Side-chain preferences of a nanobody against a Roadblock/LC7 protein

An exposed strand edge beside a helix poses two chemical problems at once: the strand offers backbone groups for hydrogen bonding, while the helix presents nonpolar side chains to be covered. The site considered here, on a Roadblock/LC7 domain-containing protein from Thermotogae, had both features, with charged residues at its rim.

Target sequence: MENLARKIRELGETCGMVFRVVDKNGKSFEEGYDLEEIPPLVIALSKATGSRSSTLRGGVPLTAVYLDGMRNECYLIVVGEFREDNAFRLLKHIAESFEVRL

Starting nanobody (VHH): QLQLVESGGGLVQAGGSLRLSCTASGSADHMGWFRQGPGKEREFVAVINVETGRTYYVDSVKGRFTISRDNAKNTLYLQMNSLKSEDTAVYYCAASTYADAITLEYWGKGTRVTVSS

Co-folded model of the target and the binder:
């Protein structure tokens, strides 16, 4: 999990975006990279519905996506405007592909 | 722009029942109930897809709580049965109007539910 979380975070940096892979409590699997104020409710809602769940955090969108089929229960977190469904689907696929390769 | 007004909270004994209501001033894609217990973070309770009627629940309330909607009254309900002390919280109505995600933008003021032993 830590290697996946690092790769996804680094992918975000390459794109000028903030990405994280977190557990159900919003804790990053990569030590030292916890985001402040991830609302637990968007994580829980993402799992329950199978849909992206978003809220505003200080006026900026924060989106949670449950990564179904992973070895561990985990969630993709994206901070910032990410309005294209295909972008989220692609990012989810990439994250799941990294887990399979591990 | 979308206004949500909750009602129906109160004091009830454990094992009892209560029905919460939320009247919306306009249309939403999803509506739901969320709660914040003493010293806890706000948590998801139940959500309904307004168009399809599909419902989702947190595991701890499944079989005890029922979310429903009266389209004619534009009113969301939460029927709470077999109440437990851990259900004590301020209950919030929330709505999403985003077409492609459940975006929690609109919130009511909340209604207090207290479950006594």
């Amino acid at each position: 999990m830590e290697n996946l979380a690092r790769k996804i975070r680094e992918l975000g940096e390459t794109c000028g975006m903030v990405f994280r892979v977190v557990d159900k409590n919003g804790k990053s699997f990569e030590e030292g990279y916890d985001l402040e104020e991830i609302p637990p409710l968007v994580i829980a809602l993402s799992k329950a519905t199978g849909s992206r769940s978003s809220t505003l955090r200080g006026g900026v969108p924060l989106t949670a996506v449950y990564l179904d089929g992973m070895r561990n229960e985990c969630y993709l977190i994206v901070v910032g405007e990410f309005r294209e469904d295909n972008a989220f689907r692609l990012l989810k696929h990439i994250a799941e592909s990294f887990e399979v390769r591990l | 722009q979308l206004q949500l007004v909750e009602s129906g909270g109160g004091l009830v004994q454990a094992g009892g029942s209560l029905r919460l209501s939320c009247t919306a001033s306009g249309s939403a894609d999803h509506m739901g109930w969320f709660r914040q217990g003493p010293g806890k973070e706000r948590e998801f309770v139940a959500v309904i897809n307004v168009e399809t009627g599909r419902t989702y629940y947190v595991d701890s309330v499944k079989g005890r709580f029922t979310i429903s909607r009266d389209n004619a009254k534009n009113t969301l309900y939460l029927q709470m049965n077999s109440l437990k002390s851990e259900d004590t919280a301020v209950y919030y109505c929330a709505a999403s109007t985003y077409a492609d995600a459940i975006t929690l933008e609109y919130w009511g003021k909340g209604t207090r539910v207290t479950v006594s032993s």

All structures and binding effects were computed, and none was measured. Numbering runs sequentially along each chain rather than by an antibody scheme.

In the starting model, the binder's CDR3 loop paired with the target backbone, Ile102 bonding to Arg52 and Ser54, and Leu104 to Ser54. Both binder side chains lay against target Leu45, on a helix also covered by binder Phe34, Phe44 and Tyr56. This design was the initial reference, and each mutant was built on and compared with the reference of the moment.

The p.Arg54Lys mutant was predicted to bind more tightly and became the reference. Neither residue at binder position 54 made a steady target contact. Binder Asp100 gained packing against target Asp85, but the contacts did not really explain the improvement.

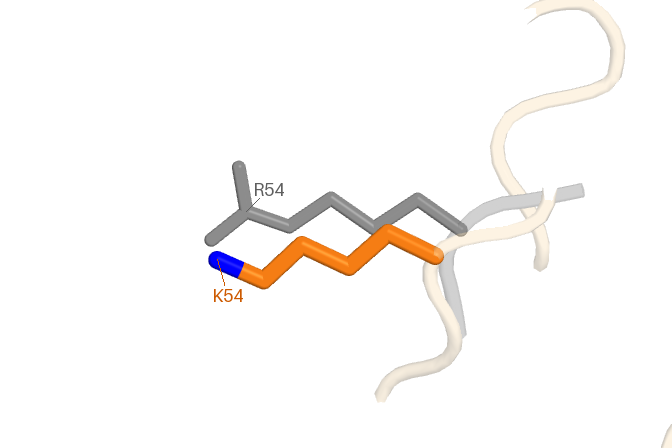
The p.Arg54Lys edit, old side chain gray and new orange, with no target residue (blue in other close-ups) near enough to draw. Throughout, dashed lines are the polar contacts of just the one model drawn; some don't hold up in repeat predictions, and the text doesn't count them.

Combining p.Lys54Arg, p.Ala101Tyr and p.Leu104Phe was expected to reduce affinity greatly. Binder Ala101 had rested on target Arg52 and Leu104 on target Leu45, but the mutant could not be placed reliably. Two new aromatic rings may have crowded the strand pairing.

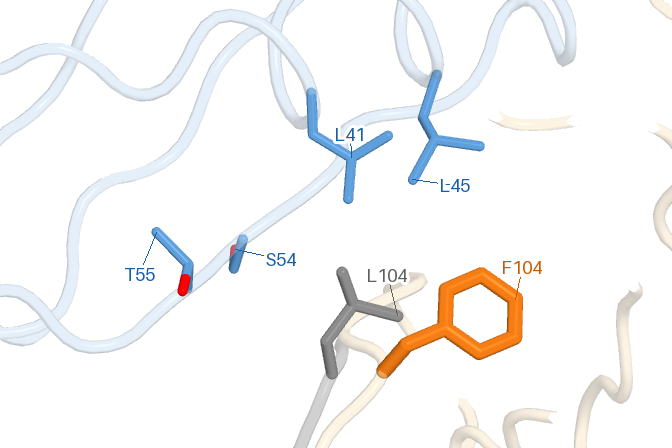
The p.Leu104Phe edit with target Leu41, Leu45, Ser54 and Thr55.

With p.Tyr98Gln and p.Leu104Met, the nanobody was predicted to bind far more weakly, and no dependable complex emerged. Binder Tyr98 had hydrogen-bonded to target Arg83. Losing that bond, or setting a more flexible chain against target Leu45, could have been responsible.

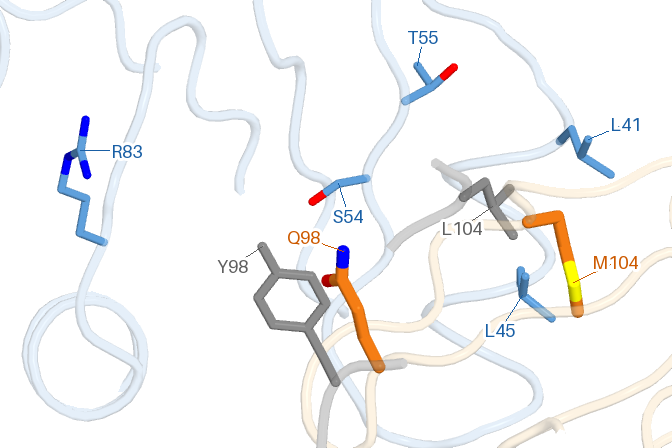
The p.Leu104Met and p.Tyr98Gln edits with target Leu41, Leu45, Ser54, Thr55 and Arg83.

The pair p.Tyr56Gln and p.Asp100Arg was expected to reduce affinity sharply. Arginine might have relieved the like-charge pairing of binder Asp100 with target Asp85, but the binder also gave up the ring that covered target Thr49. With the binding mode uncertain, neither edit could be singled out.

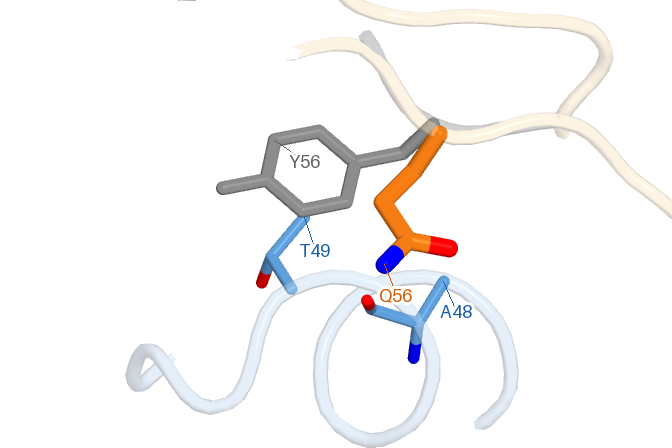
The p.Tyr56Gln edit, laid onto the reference pose, with target Ala48 and Thr49.

A mutant carrying p.Asp29Tyr, p.Ile102Val and p.Thr103Ile was predicted to bind more tightly, and all three edits were carried forward. Binder position 29 had no steady contact before or after. Val102 kept the backbone bonds and target Leu45 but lost target Thr49 and Ser51, while Asp100 stopped packing on target Asp85. Ile103 reached target Phe82 as well as Ser54, a plausible hydrophobic gain, although the edit was not isolated.

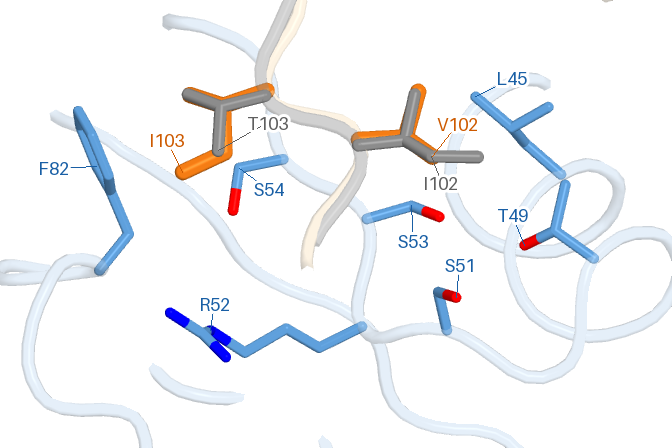
The p.Ile102Val and p.Thr103Ile edits with target Leu45, Thr49, Ser51, Ser54 and Phe82.

On its own, p.Ile103Leu was expected to reduce affinity. The leucine still touched target Ser54 but missed Phe82, and binder Leu104 lost a backbone hydrogen bond to target Thr55. With valine next door, leucine apparently seated this stretch less well than isoleucine.

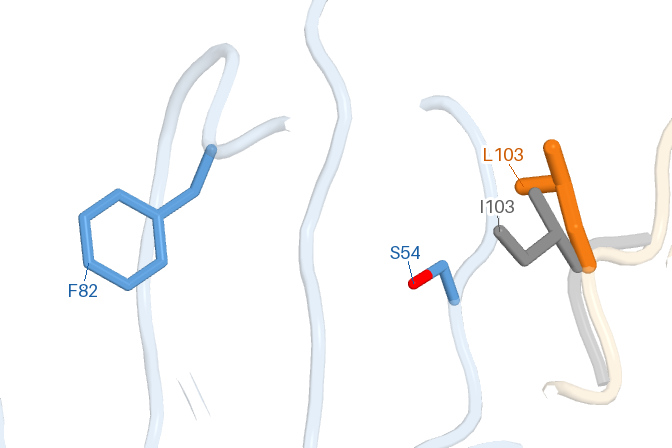
The p.Ile103Leu edit with target Ser54 and Phe82.

The mutant with p.Val102Pro and p.Glu105Asp was predicted to bind much more weakly and had no convincing docked arrangement. Binder Glu105 had only grazed target Phe82, whereas Val102 had bonded to the backbone of target Arg52 and Ser54. Proline lacks the amide hydrogen that such pairing uses, making it the likelier cause.

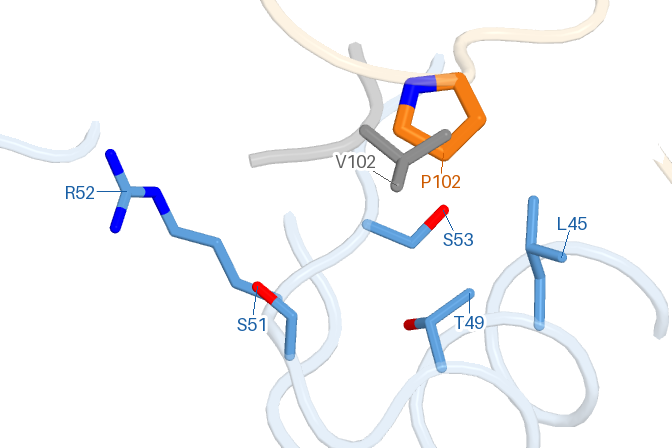
The p.Val102Pro edit with target Leu45, Thr49, Ser51, Arg52 and Ser53.

Together, p.Ile103Thr and p.Leu104Ile were expected to reduce affinity severely, leaving the complex ill defined. Threonine probably gave up target Phe82, yet earlier designs had docked with it. That cast suspicion on binder Ile104, whose branch near the backbone may have fitted poorly between target Leu45 and the strand.

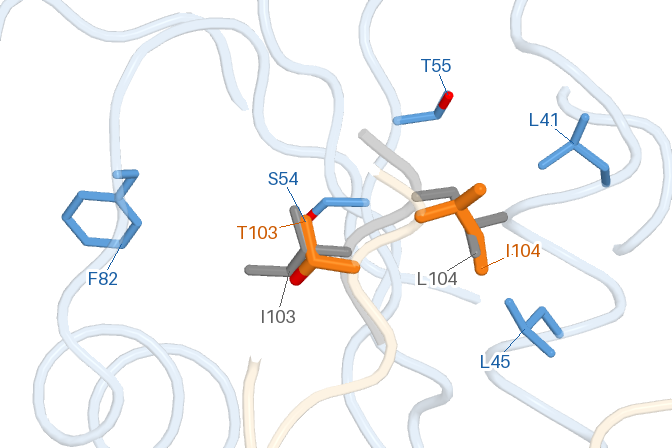
The p.Leu104Ile and p.Ile103Thr edits with target Leu45, Ser54, Thr55 and Phe82.

After p.Tyr98Gly and p.Leu104Phe, the binder was predicted to bind far more weakly and could not be positioned with confidence. Glycine removed a ring that in this reference lay on target Phe82, and may have loosened the loop. Phenylalanine again put extra bulk where leucine had met target Leu45.

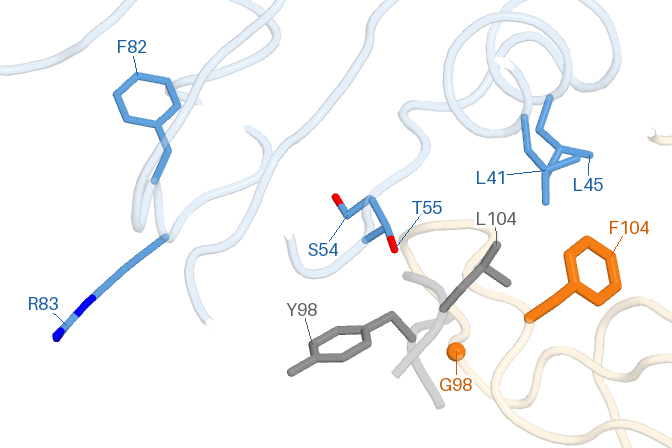
The p.Leu104Phe and p.Tyr98Gly edits with target Leu45, Ser54, Phe82 and Arg83.

The single edit p.Val102Asp was expected to reduce affinity greatly. No reliable complex remained to inspect, but valine had sat against target Leu45. Burying a carboxylate there would probably cost much of its hydration for little return.

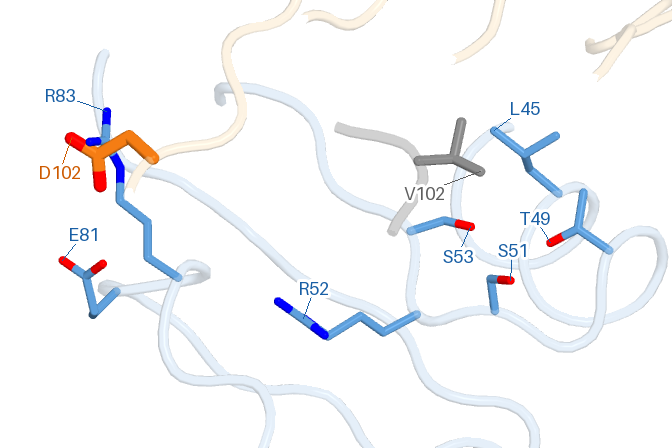
The p.Val102Asp edit, laid onto the reference pose, with target Leu45, Thr49, Ser51 and Arg52.

Bearing p.Asp100Lys, p.Val102Tyr and p.Ile103Leu, the next mutant was predicted to bind more weakly. Binder Lys100 formed a salt bridge with target Asp85, and Tyr102 kept the backbone bonds while touching target Leu45, Thr49, Ser51 and Ser53. Leu103, however, missed target Phe82. The added contacts apparently did not offset that loss or the cost of accommodating tyrosine.

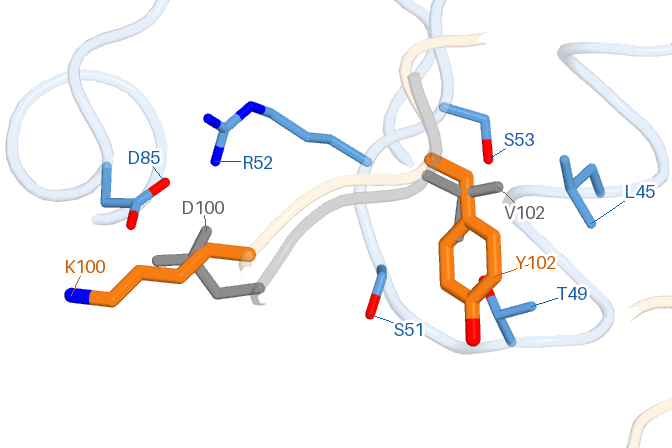
The p.Val102Tyr and p.Asp100Lys edits with target Leu45, Thr49, Ser51, Ser53 and Asp85.

The set p.Tyr56Ala, p.Val102Glu and p.Leu104Gly was expected to reduce affinity drastically, and its placement was unresolved. All three original side chains had covered the target helix, Tyr56 at Ala48 and Thr49 and the others at Leu45. Truncating two and charging the third presumably dismantled that cover.

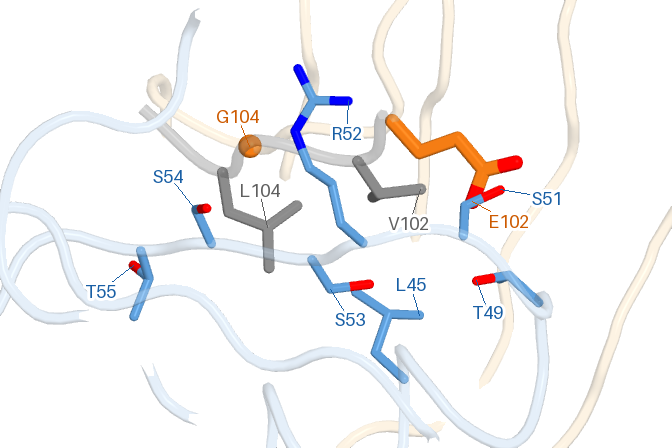
The p.Val102Glu and p.Leu104Gly edits, laid onto the reference pose, with target Leu45, Thr49, Arg52 and Ser54.

With p.Asp100Asn, p.Val102Thr and p.Ile103Asn, the nanobody was predicted to bind much more weakly, without a trustworthy model of the complex. The charge beside target Asp85 was gone, but polar groups replaced hydrocarbon that had met target Leu45 and Phe82, probably a poor exchange.

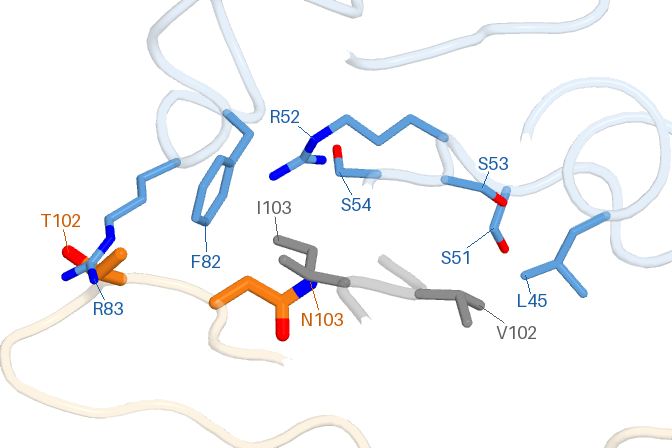
The p.Val102Thr and p.Ile103Asn edits, laid onto the reference pose, with target Leu45, Arg52, Ser54 and Phe82.

Introducing p.Val47Arg, p.Ala101Trp and p.Leu104Thr was expected to reduce affinity steeply, and no clear binding mode survived. Binder Val47 and Leu104 had both touched target Leu45, an unpromising neighbour for a charge or a hydroxyl. Tryptophan may also have been too large for alanine's place against target Arg52.

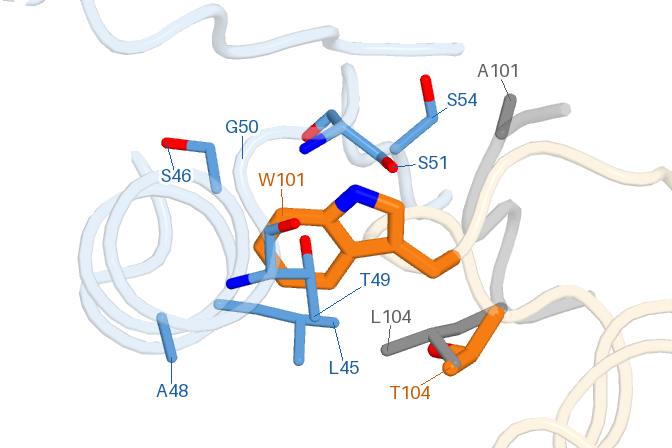
The p.Ala101Trp and p.Leu104Thr edits, laid onto the reference pose, with target Leu45, Ala48, Thr49 and Ser54.

The mutant combining p.Val102Ile and p.Ile103Leu was predicted to bind far more tightly and became the reference. Binder Ile102 regained target Thr49 and Ser51, Leu103 spread across target Ser54, Thr55, Leu56 and Phe82, and Ala101 also reached Phe82. The earlier p.Ile103Leu mutant differed only in having Val102, so isoleucine's extra carbon mattered in this setting, perhaps by seating the loop so that leucine could reach farther.

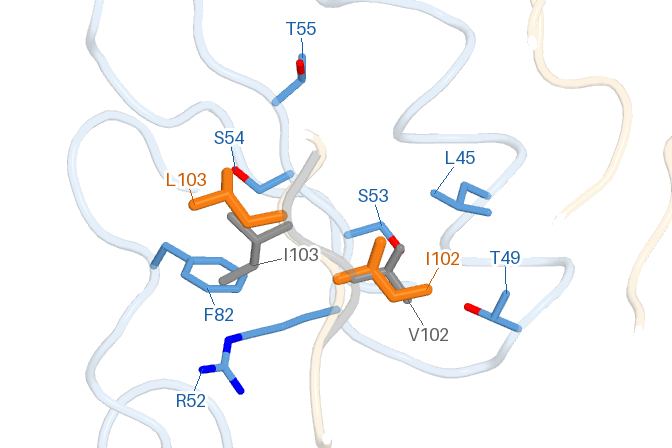
The p.Val102Ile and p.Ile103Leu edits with target Leu45, Thr49, Ser54, Thr55 and Phe82.

By itself, p.Ile102Thr was expected to reduce affinity greatly, and the docking became uncertain. Threonine kept the beta branch but offered a shorter, polar group to target Leu45, Thr49 and Ser51. Branching alone therefore seemed insufficient without nonpolar bulk.

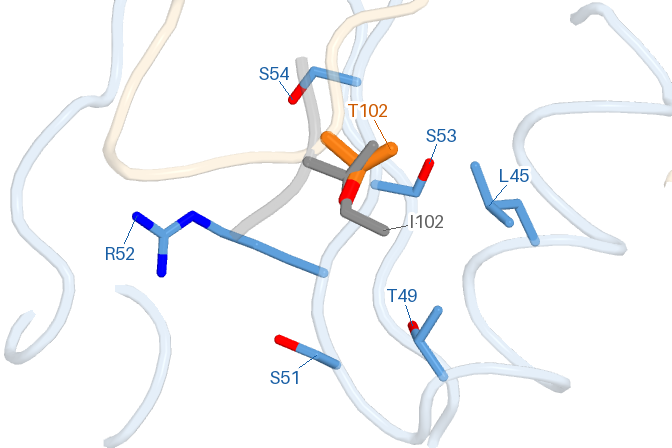
The p.Ile102Thr edit with target Leu45, Thr49, Ser51, Arg52 and Ser54.

The p.Asp100Leu mutant was predicted to bind far more weakly and yielded no credible complex. The contacts did not explain this, since binder Asp100 had merely sat near the like charge of target Asp85. Aspartate may have supported the loop's shape or its solvation.

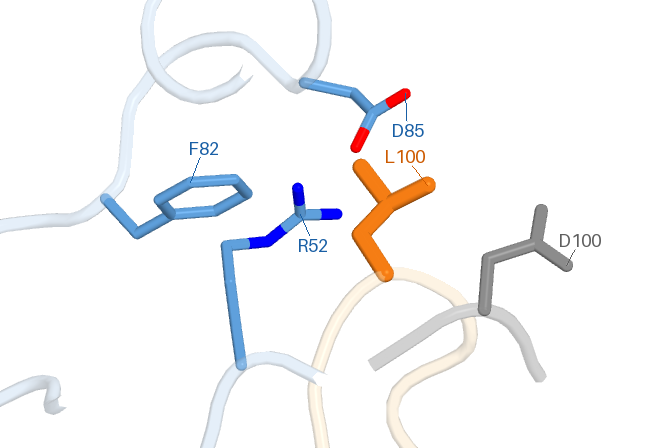
The p.Asp100Leu edit with target Arg52, Phe82 and Asp85.

The best design overall was the mutant made by p.Val102Ile and p.Ile103Leu. It was predicted to bind far more tightly than the start, from which it differed by p.Asp29Tyr, p.Arg54Lys and p.Thr103Leu.

Its sequence: QLQLVESGGGLVQAGGSLRLSCTASGSAYHMGWFRQGPGKEREFVAVINVETGKTYYVDSVKGRFTISRDNAKNTLYLQMNSLKSEDTAVYYCAASTYADAILLEYWGKGTRVTVSS

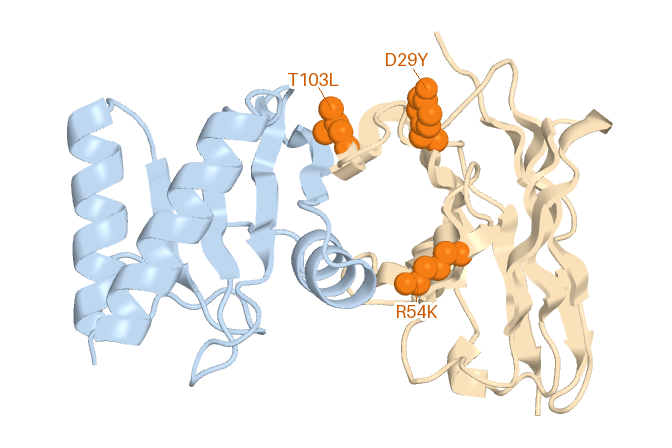
The whole final complex, target pale blue and binder pale orange, with side chains that differ from the start as orange spheres.

The predictions favored a binder that paired its backbone with target Arg52 and Ser54 while presenting three consecutive aliphatic side chains. Ile102 and Leu104 covered target Leu45, and Leu103 reached target Phe82 when isoleucine preceded it; beside Val102, isoleucine did better at 103. Around this core, binder Phe44, Val47 and Tyr56 supplied nonpolar cover for the helix, Tyr98 met target Phe82 and Arg83, and a small Ala101 fitted against target Arg52. Lysine was preferred to arginine at binder position 54 for no evident reason, and the contribution of Tyr29 was never isolated.

The predictions disfavored aspartate or threonine at binder position 102, probably glutamate and proline too, and leucine in place of Asp100, despite that aspartate's awkward-looking charge. Every mutant that replaced binder Leu104, Tyr56, Tyr98 or Ala101 was also expected to bind far more weakly, although each carried other edits, so keeping those residues was the cautious reading rather than a demonstrated requirement.